Side-chain changes in a minibinder against a Streptomyces DUF7683 protein

The target is a DUF7683 domain-containing protein from Streptomyces.

Target sequence: MSCLITSYRIDSDFPDGETDVSDLDVRVLADLIGVPTDRLVDVYRLEERHTAVLGPLTGIEFDLGTREYFLEAVAD

Starting binder sequence: RSPAEELREALEEFADKLEAKGYKDLAKFIKFALSKGFSLFGWIYRALRKIREEIPDLYEEVKNELSGEHRELLDAFMERNQ

Here is the predicted structure of the unmutated complex.
Amino acid sequence: MSCLITSYRIDSDFPDGETDVSDLDVRVLADLIGVPTDRLVDVYRLEERHTAVLGPLTGIEFDLGTREYFLEAVAD
Amino acid sequence: RSPAEELREALEEFADKLEAKGYKDLAKFIKFALSKGFSLFGWIYRALRKIREEIPDLYEEVKNELSGEHRELLDAFMERNQ
């Protein structure tokens, strides 16, 4: 399973960054999103409750005031 | 079929319907995002949100022309990301 966090400036149509987070435990990600691990697929828009946990785990400096972030999870 | 493959099929039908209605640049944008693989579903969500906000009659017309299964997948995709 591959997992990415993609980012978009709110005023842009195009992505401005992506971070591979496939090293994180999928159970942690699934619990954070609120779905079973076998249902963690495609894309989820990240909110503050998610980024507060993911920031320390990934080192990403989340800024929801200027960017939107998505967790993209794809089965191999 | 996996849930992600079903969602891609729904989004491709959406783009095909846009193209058939003469919105070829929008259709190409969505199809290009789909061709880049897995990291661009956020990009597609943002494009669809923009169409729904800026041209709501077009969004609804295209959505209603989708198969019932694809319409449900599109609605769920948009709802869980808003």

All structures and binding outcomes described here come from prediction, and none from measurement.

The first step combines p.Phe29Val and p.Gln82Asp, giving what is likely a better binder than the starting design. Binder Phe29 rests against target Phe14, whereas Val29 has no lasting contact, and Asp82 only grazes target Arg45, to which Gln82 makes a backbone hydrogen bond. Elsewhere, binder Arg80 gains a hydrogen bond to the backbone of target Val43, and binder Leu40 loses its backbone bond to target Glu72. These contacts do not readily explain the gain. Both swaps enter the parent sequence, the best design so far.

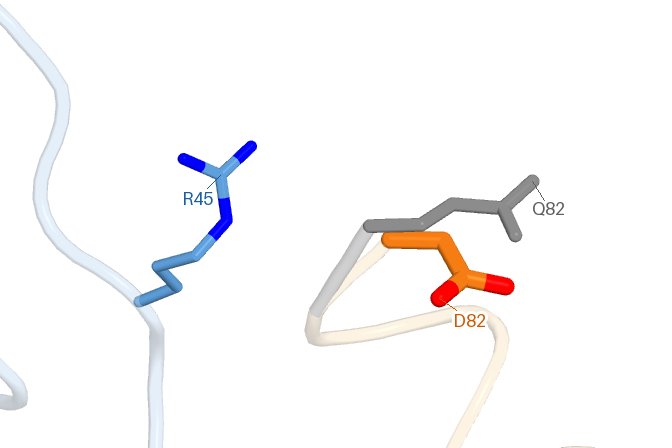
The swap p.Gln82Asp beside target Arg45, with the old side chain gray, the new one orange and the target blue. The close-ups each come from a single predicted structure, whose polar contacts are dashed; a bond that most other predictions lack is treated as absent in the text.

With p.Arg80Gln, the binder is predicted to bind about as before. Glutamine gives up the salt bridge to target Asp42 but keeps the contacts with target Val43 and Tyr44, suggesting that the charge is dispensable. The parent sequence retains Arg80.

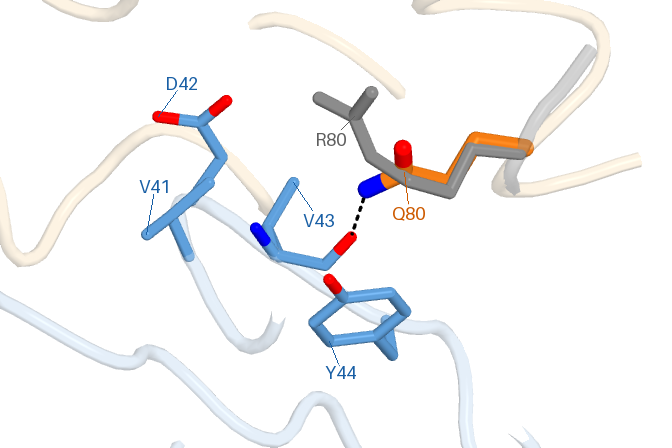
The swap p.Arg80Gln with target Val41, Asp42, Val43 and Tyr44.

Should p.Trp43Met be adopted, the target is expected to be held more tightly. Methionine preserves the backbone hydrogen bond to target Tyr8 and the packing against Tyr8 and Phe14, but loses tryptophan's contacts with target Asp13 and Pro15. Binder Phe32 now also meets target Phe14, so the slimmer, flexible side chain may let its neighbours settle around that ring. Met43 is carried forward.

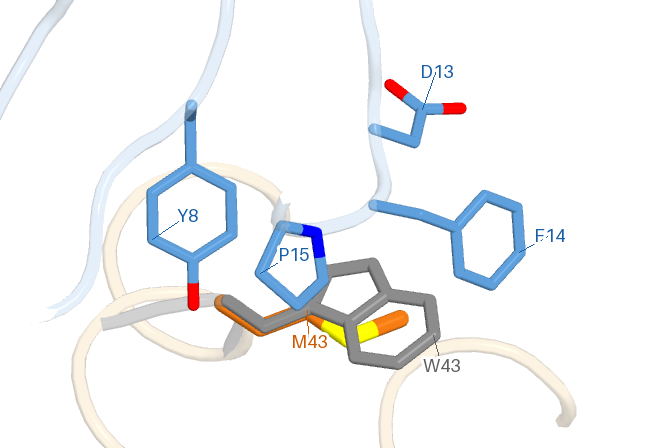
The swap p.Trp43Met with target Tyr8, Asp13, Phe14 and Pro15.

Together, p.Phe38Thr and p.Gly42Met are expected to lower affinity sharply. In the parent sequence, Phe38 covers target Leu4 and Val74 from a loop, and Gly42 in helix 3 makes a backbone hydrogen bond to target Glu72. The variant cannot be placed reliably, so lost hydrophobic cover and crowding at position 42 remain conjectures. Neither swap is kept.

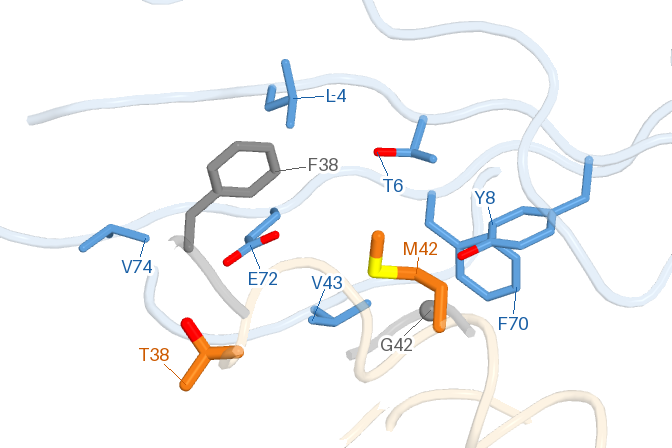
The swaps p.Gly42Met and p.Phe38Thr near target Leu4, Tyr8, Glu72 and Val74.

The loop swap p.Leu40Val likely makes a poorer binder than the parent sequence. Leucine brushes target Tyr8, Pro15, Glu18 and Glu72, while valine reaches only Glu72, and binder Leu7 loses contact with target Asp42. A shorter, beta-branched side chain may fill this space less well. Leu40 stays.

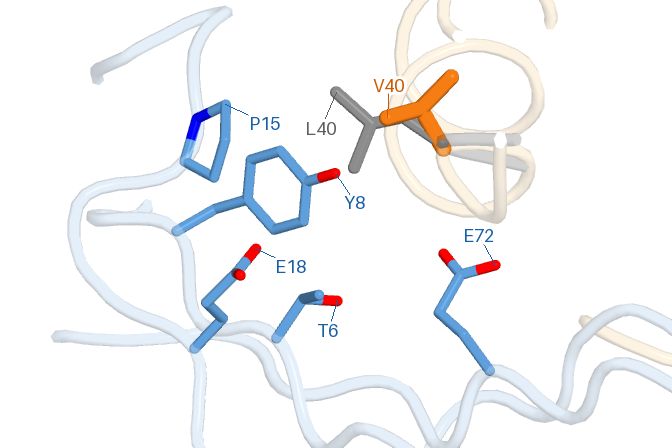
The swap p.Leu40Val with target Tyr8, Pro15, Glu18 and Glu72.

Carrying p.Glu12Leu and p.Ile44Val, the binder is predicted to bind far more readily. Neither position 12 in helix 1 nor position 44 in helix 3 holds a stable target contact, before or after. The interface thus offers no explanation, although an effect on the binder's own fold is possible. Both swaps join the parent sequence.

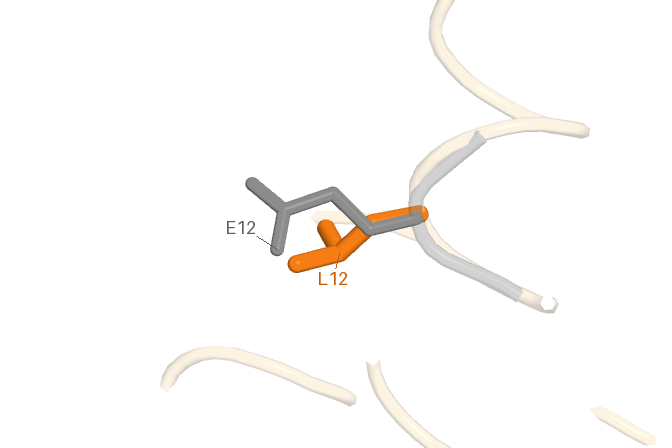
The swap p.Glu12Leu, with no target residue close enough to draw.

Should p.Gly42Ile and p.Arg46Tyr be adopted, the predicted hold on the target becomes far weaker. Binder Arg46 lies against target Tyr8 and Phe70, forms a salt bridge with target Glu68, and hydrogen-bonds to the target backbone at Arg9, Ile10 and Ser12. Tyrosine lacks the charged guanidinium group suited to such a network, and isoleucine adds bulk where glycine approaches target Glu72. Either could be responsible, but the variant's placement is uncertain. The pair is dropped.

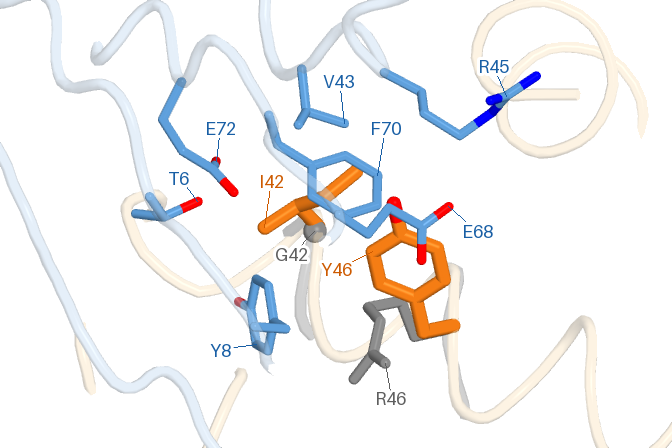
The swaps p.Arg46Tyr and p.Gly42Ile, laid onto the earlier design's pose, with target Tyr8, Glu68, Phe70 and Glu72.

The pair p.Lys50Ala and p.Asn81Gln is expected to reduce affinity greatly. Alanine removes the salt bridge from helix 3 to target Asp13. In helix 5, Gln81 keeps asparagine's contacts with target Val43 and Arg45 and adds a hydrogen bond to the Val43 backbone, but binder Asp82 loses the backbone bond it has by now formed with Arg45. Either loss may contribute, and the parent sequence stands.

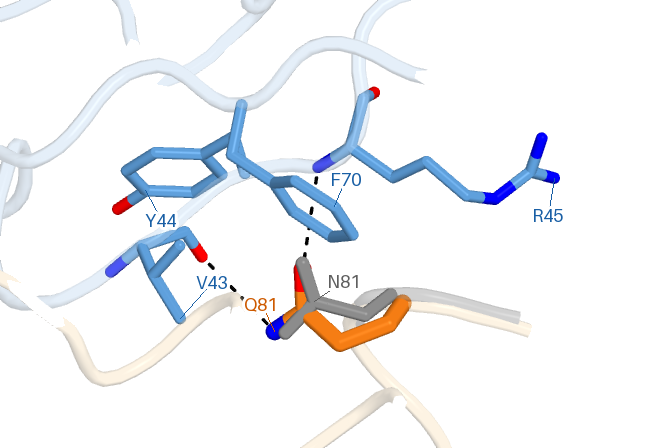
The swap p.Asn81Gln with target Val43, Tyr44, Arg45 and Phe70.

Introducing p.Arg46His and p.Arg80Phe likely yields a much poorer binder than the parent sequence. The arginines that pair with target Glu68 and Asp42 are both gone, and no dependable bound arrangement emerges. Since position 80 tolerates glutamine, suspicion falls on the short, mostly neutral His46, though phenylalanine may carry its own cost. Both arginines stay.

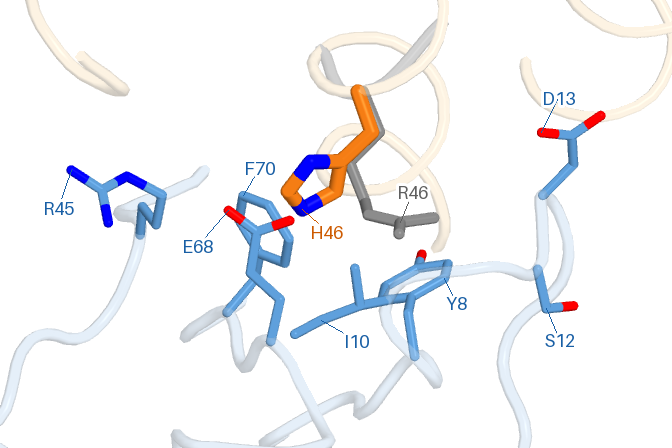
The swap p.Arg46His, laid onto the earlier design's pose, with target Tyr8, Ile10, Ser12, Glu68 and Phe70.

With p.Ser39Val and p.Phe41Trp, the binder is modelled as binding much less readily. Binder Ser39 lightly meets target Leu4, Thr6, Glu72 and Val74, whereas valine skims only Glu72. Trp41 keeps phenylalanine's packing against target Asp42 and Val43 and its backbone bond to Glu72. Binder Phe38 gains contact with target Leu4, while binder Leu7 leaves Asp42. Such modest shifts hardly account for so large a drop. The swaps are discarded.

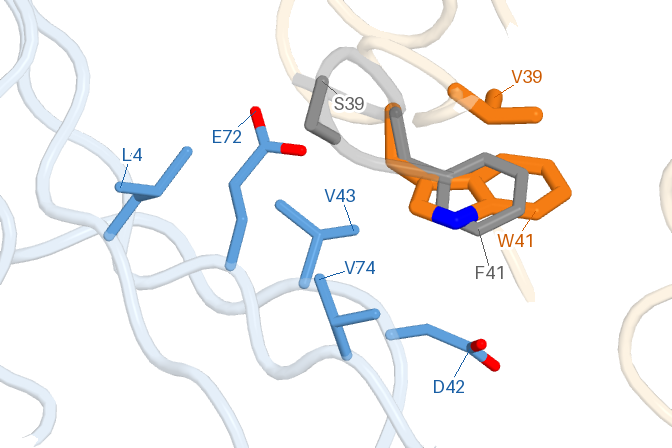
The swaps p.Phe41Trp and p.Ser39Val with target Leu4, Asp42, Val43, Glu72 and Val74.

If p.Phe38Pro and p.Leu40Asp are adopted, the target is predicted to be held far more weakly. Proline sits against target Val74, which Phe38 now only skims, but Asp40 replaces leucine's light contacts with a negative charge near target Glu18. Repulsion is a plausible cause, as is proline's restriction of the loop. The parent sequence is unchanged.

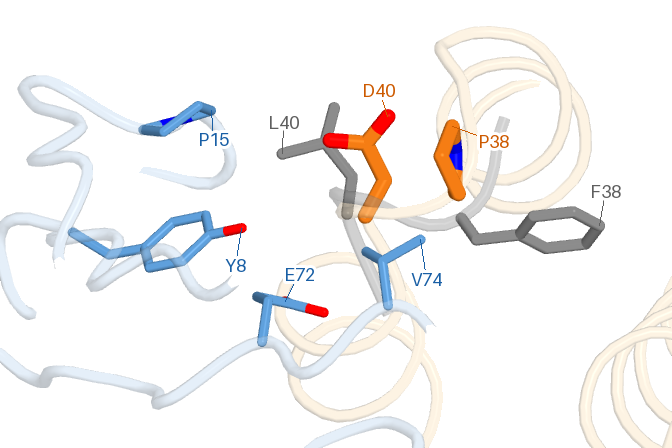
The swaps p.Leu40Asp and p.Phe38Pro with target Tyr8, Pro15, Glu72 and Val74.

Combining p.Ala4Arg with p.Lys50His is expected to lower affinity. In helix 1, where alanine scarcely reaches target Asp42, Arg4 lies against target Val41 and Asp42 and hydrogen-bonds to the backbones of Val41 and Ala73. However, His50 loses the salt bridge to target Asp13, binder Leu7 and Phe41 lose their packing with Asp42, and binder Arg80 leaves target Tyr44. The new contacts apparently fail to repay these losses, and neither swap is retained.

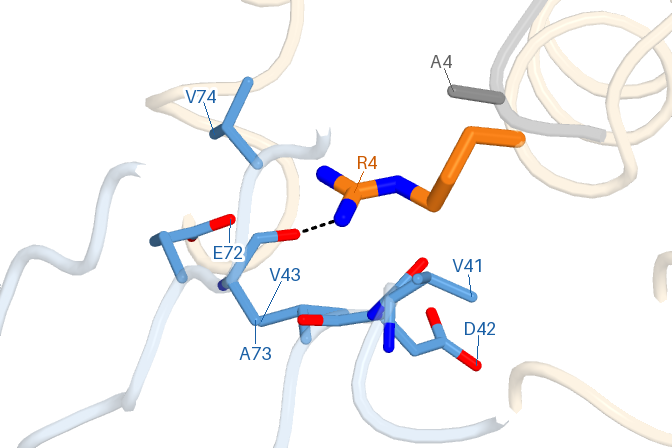
The swap p.Ala4Arg with target Val41, Asp42 and Ala73.

The step pairing p.Gly42Arg with p.Asn81Thr likely gives a far poorer binder. In the parent sequence, Gly42 bonds to target Glu72, while Asn81 touches target Val43 and bonds to the backbone of target Arg45. The variant has no trustworthy placement, as with methionine and isoleucine at position 42. This suggests little room for a side chain there, although each case includes another swap. Gly42 and Asn81 remain.

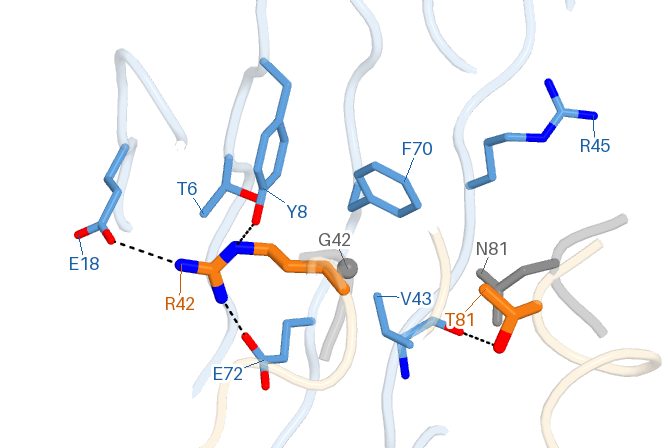
The swaps p.Gly42Arg and p.Asn81Thr near target Tyr8, Val43, Arg45 and Glu72.

Given p.Tyr45Leu and p.Arg46Val, the binder is predicted to engage the target far less readily. Both original side chains lie against target Phe70, and valine cannot supply arginine's salt bridge or side-chain hydrogen bonds. The binding geometry is again unresolved, consistent with a need for Arg46, though leucine's share is unknown. Both swaps are set aside.

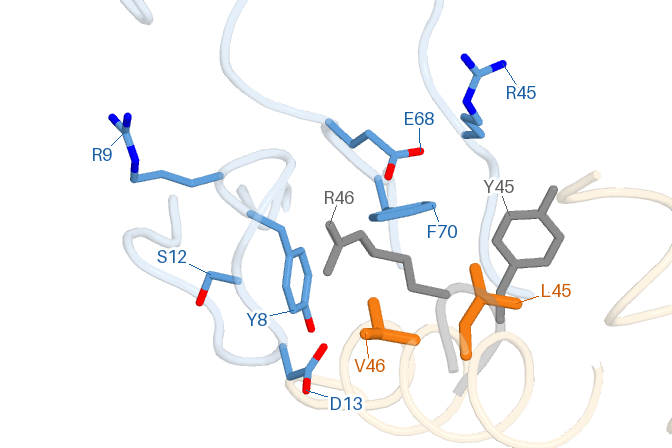
The swaps p.Arg46Val and p.Tyr45Leu with target Tyr8, Arg9, Ser12, Glu68 and Phe70.

Should p.Leu7Met and p.Tyr45Trp be adopted, a weaker hold on the target is expected. Trp45 keeps tyrosine's contact with target Phe70 and adds target Arg45, which also gains packing from binder Asn81 and is no longer near the like charge of binder Arg49. Met7, however, only grazes target Asp42, against which leucine rests. That loosening, or tryptophan's bulk, may outweigh the apparent gains. The parent sequence is kept.

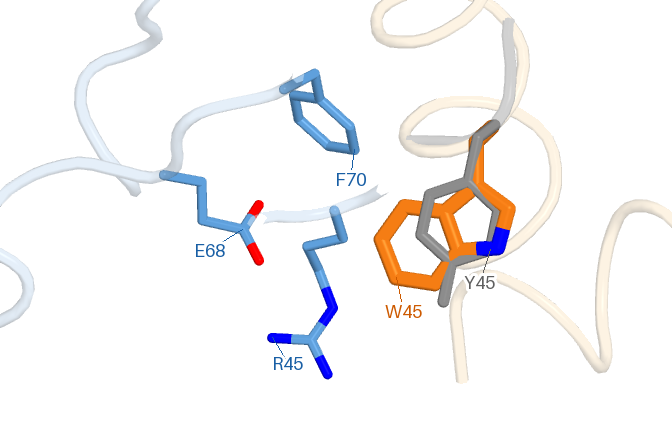
The swap p.Tyr45Trp with target Arg45, Glu68 and Phe70.

Making p.Leu40Thr together with p.Met43Trp is expected to lower affinity steeply. Tryptophan recovers its contacts with target Asp13 and Pro15, and binder Phe38 settles on target Val74. Yet binder Phe32 leaves target Phe14, binder Arg46 loses its bond to target Ile10, and Thr40 retains only a faint contact with target Glu72. The earlier single swaps at positions 40 and 43 suggest that both changes contribute, and neither is carried forward.

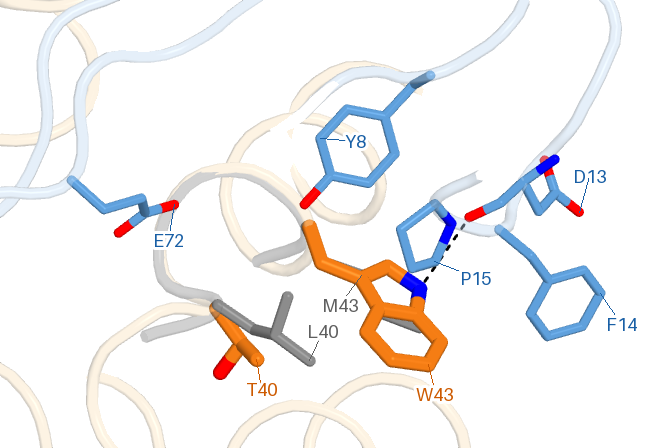
The swaps p.Met43Trp and p.Leu40Thr with target Tyr8, Asp13, Phe14, Pro15 and Glu72.

The best design overall carries p.Glu12Leu, p.Phe29Val, p.Trp43Met, p.Ile44Val and p.Gln82Asp. It is predicted to bind far better than the starting design, with a confidently modelled interface.

Final binder sequence: RSPAEELREALLEFADKLEAKGYKDLAKVIKFALSKGFSLFGMVYRALRKIREEIPDLYEEVKNELSGEHRELLDAFMERND

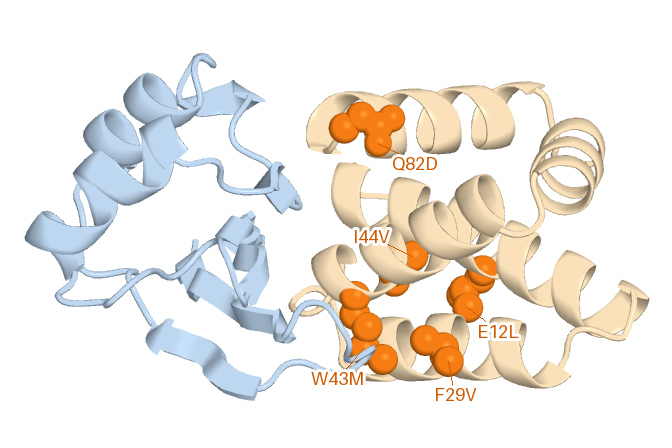
The final complex, with the target pale blue, the binder pale orange and side chains that differ from the start as orange spheres.

The predictions favor an interface built on binder helix 3. Phe41 and Gly42 offer their backbones to target Glu72, a flexible hydrophobic Met43 covers target Tyr8 and shares target Phe14 with binder Phe32, and aromatic Tyr45 meets target Phe70. Long cationic side chains complete the helix: Arg46 bonds to the target backbone at Arg9, Ile10 and Ser12, Arg46 and Arg49 pair with target Glu68, and Lys50 pairs with target Asp13. Alongside, the binder's hydrophobic Leu7 and Phe77 and polar Arg80, Asn81 and Asp82 engage target Asp42 to Arg45, with glutamine tolerated at position 80.

The predictions disfavor tryptophan at binder position 43 and shorter or acidic replacements for Leu40. On the evidence of paired swaps only, they also disfavor bulk at position 42 and removal of Arg46 or Lys50. Added contacts alone do not assure better predicted binding, and a large gain can come from positions with no stable target contact, as with Leu12 and Val44 together.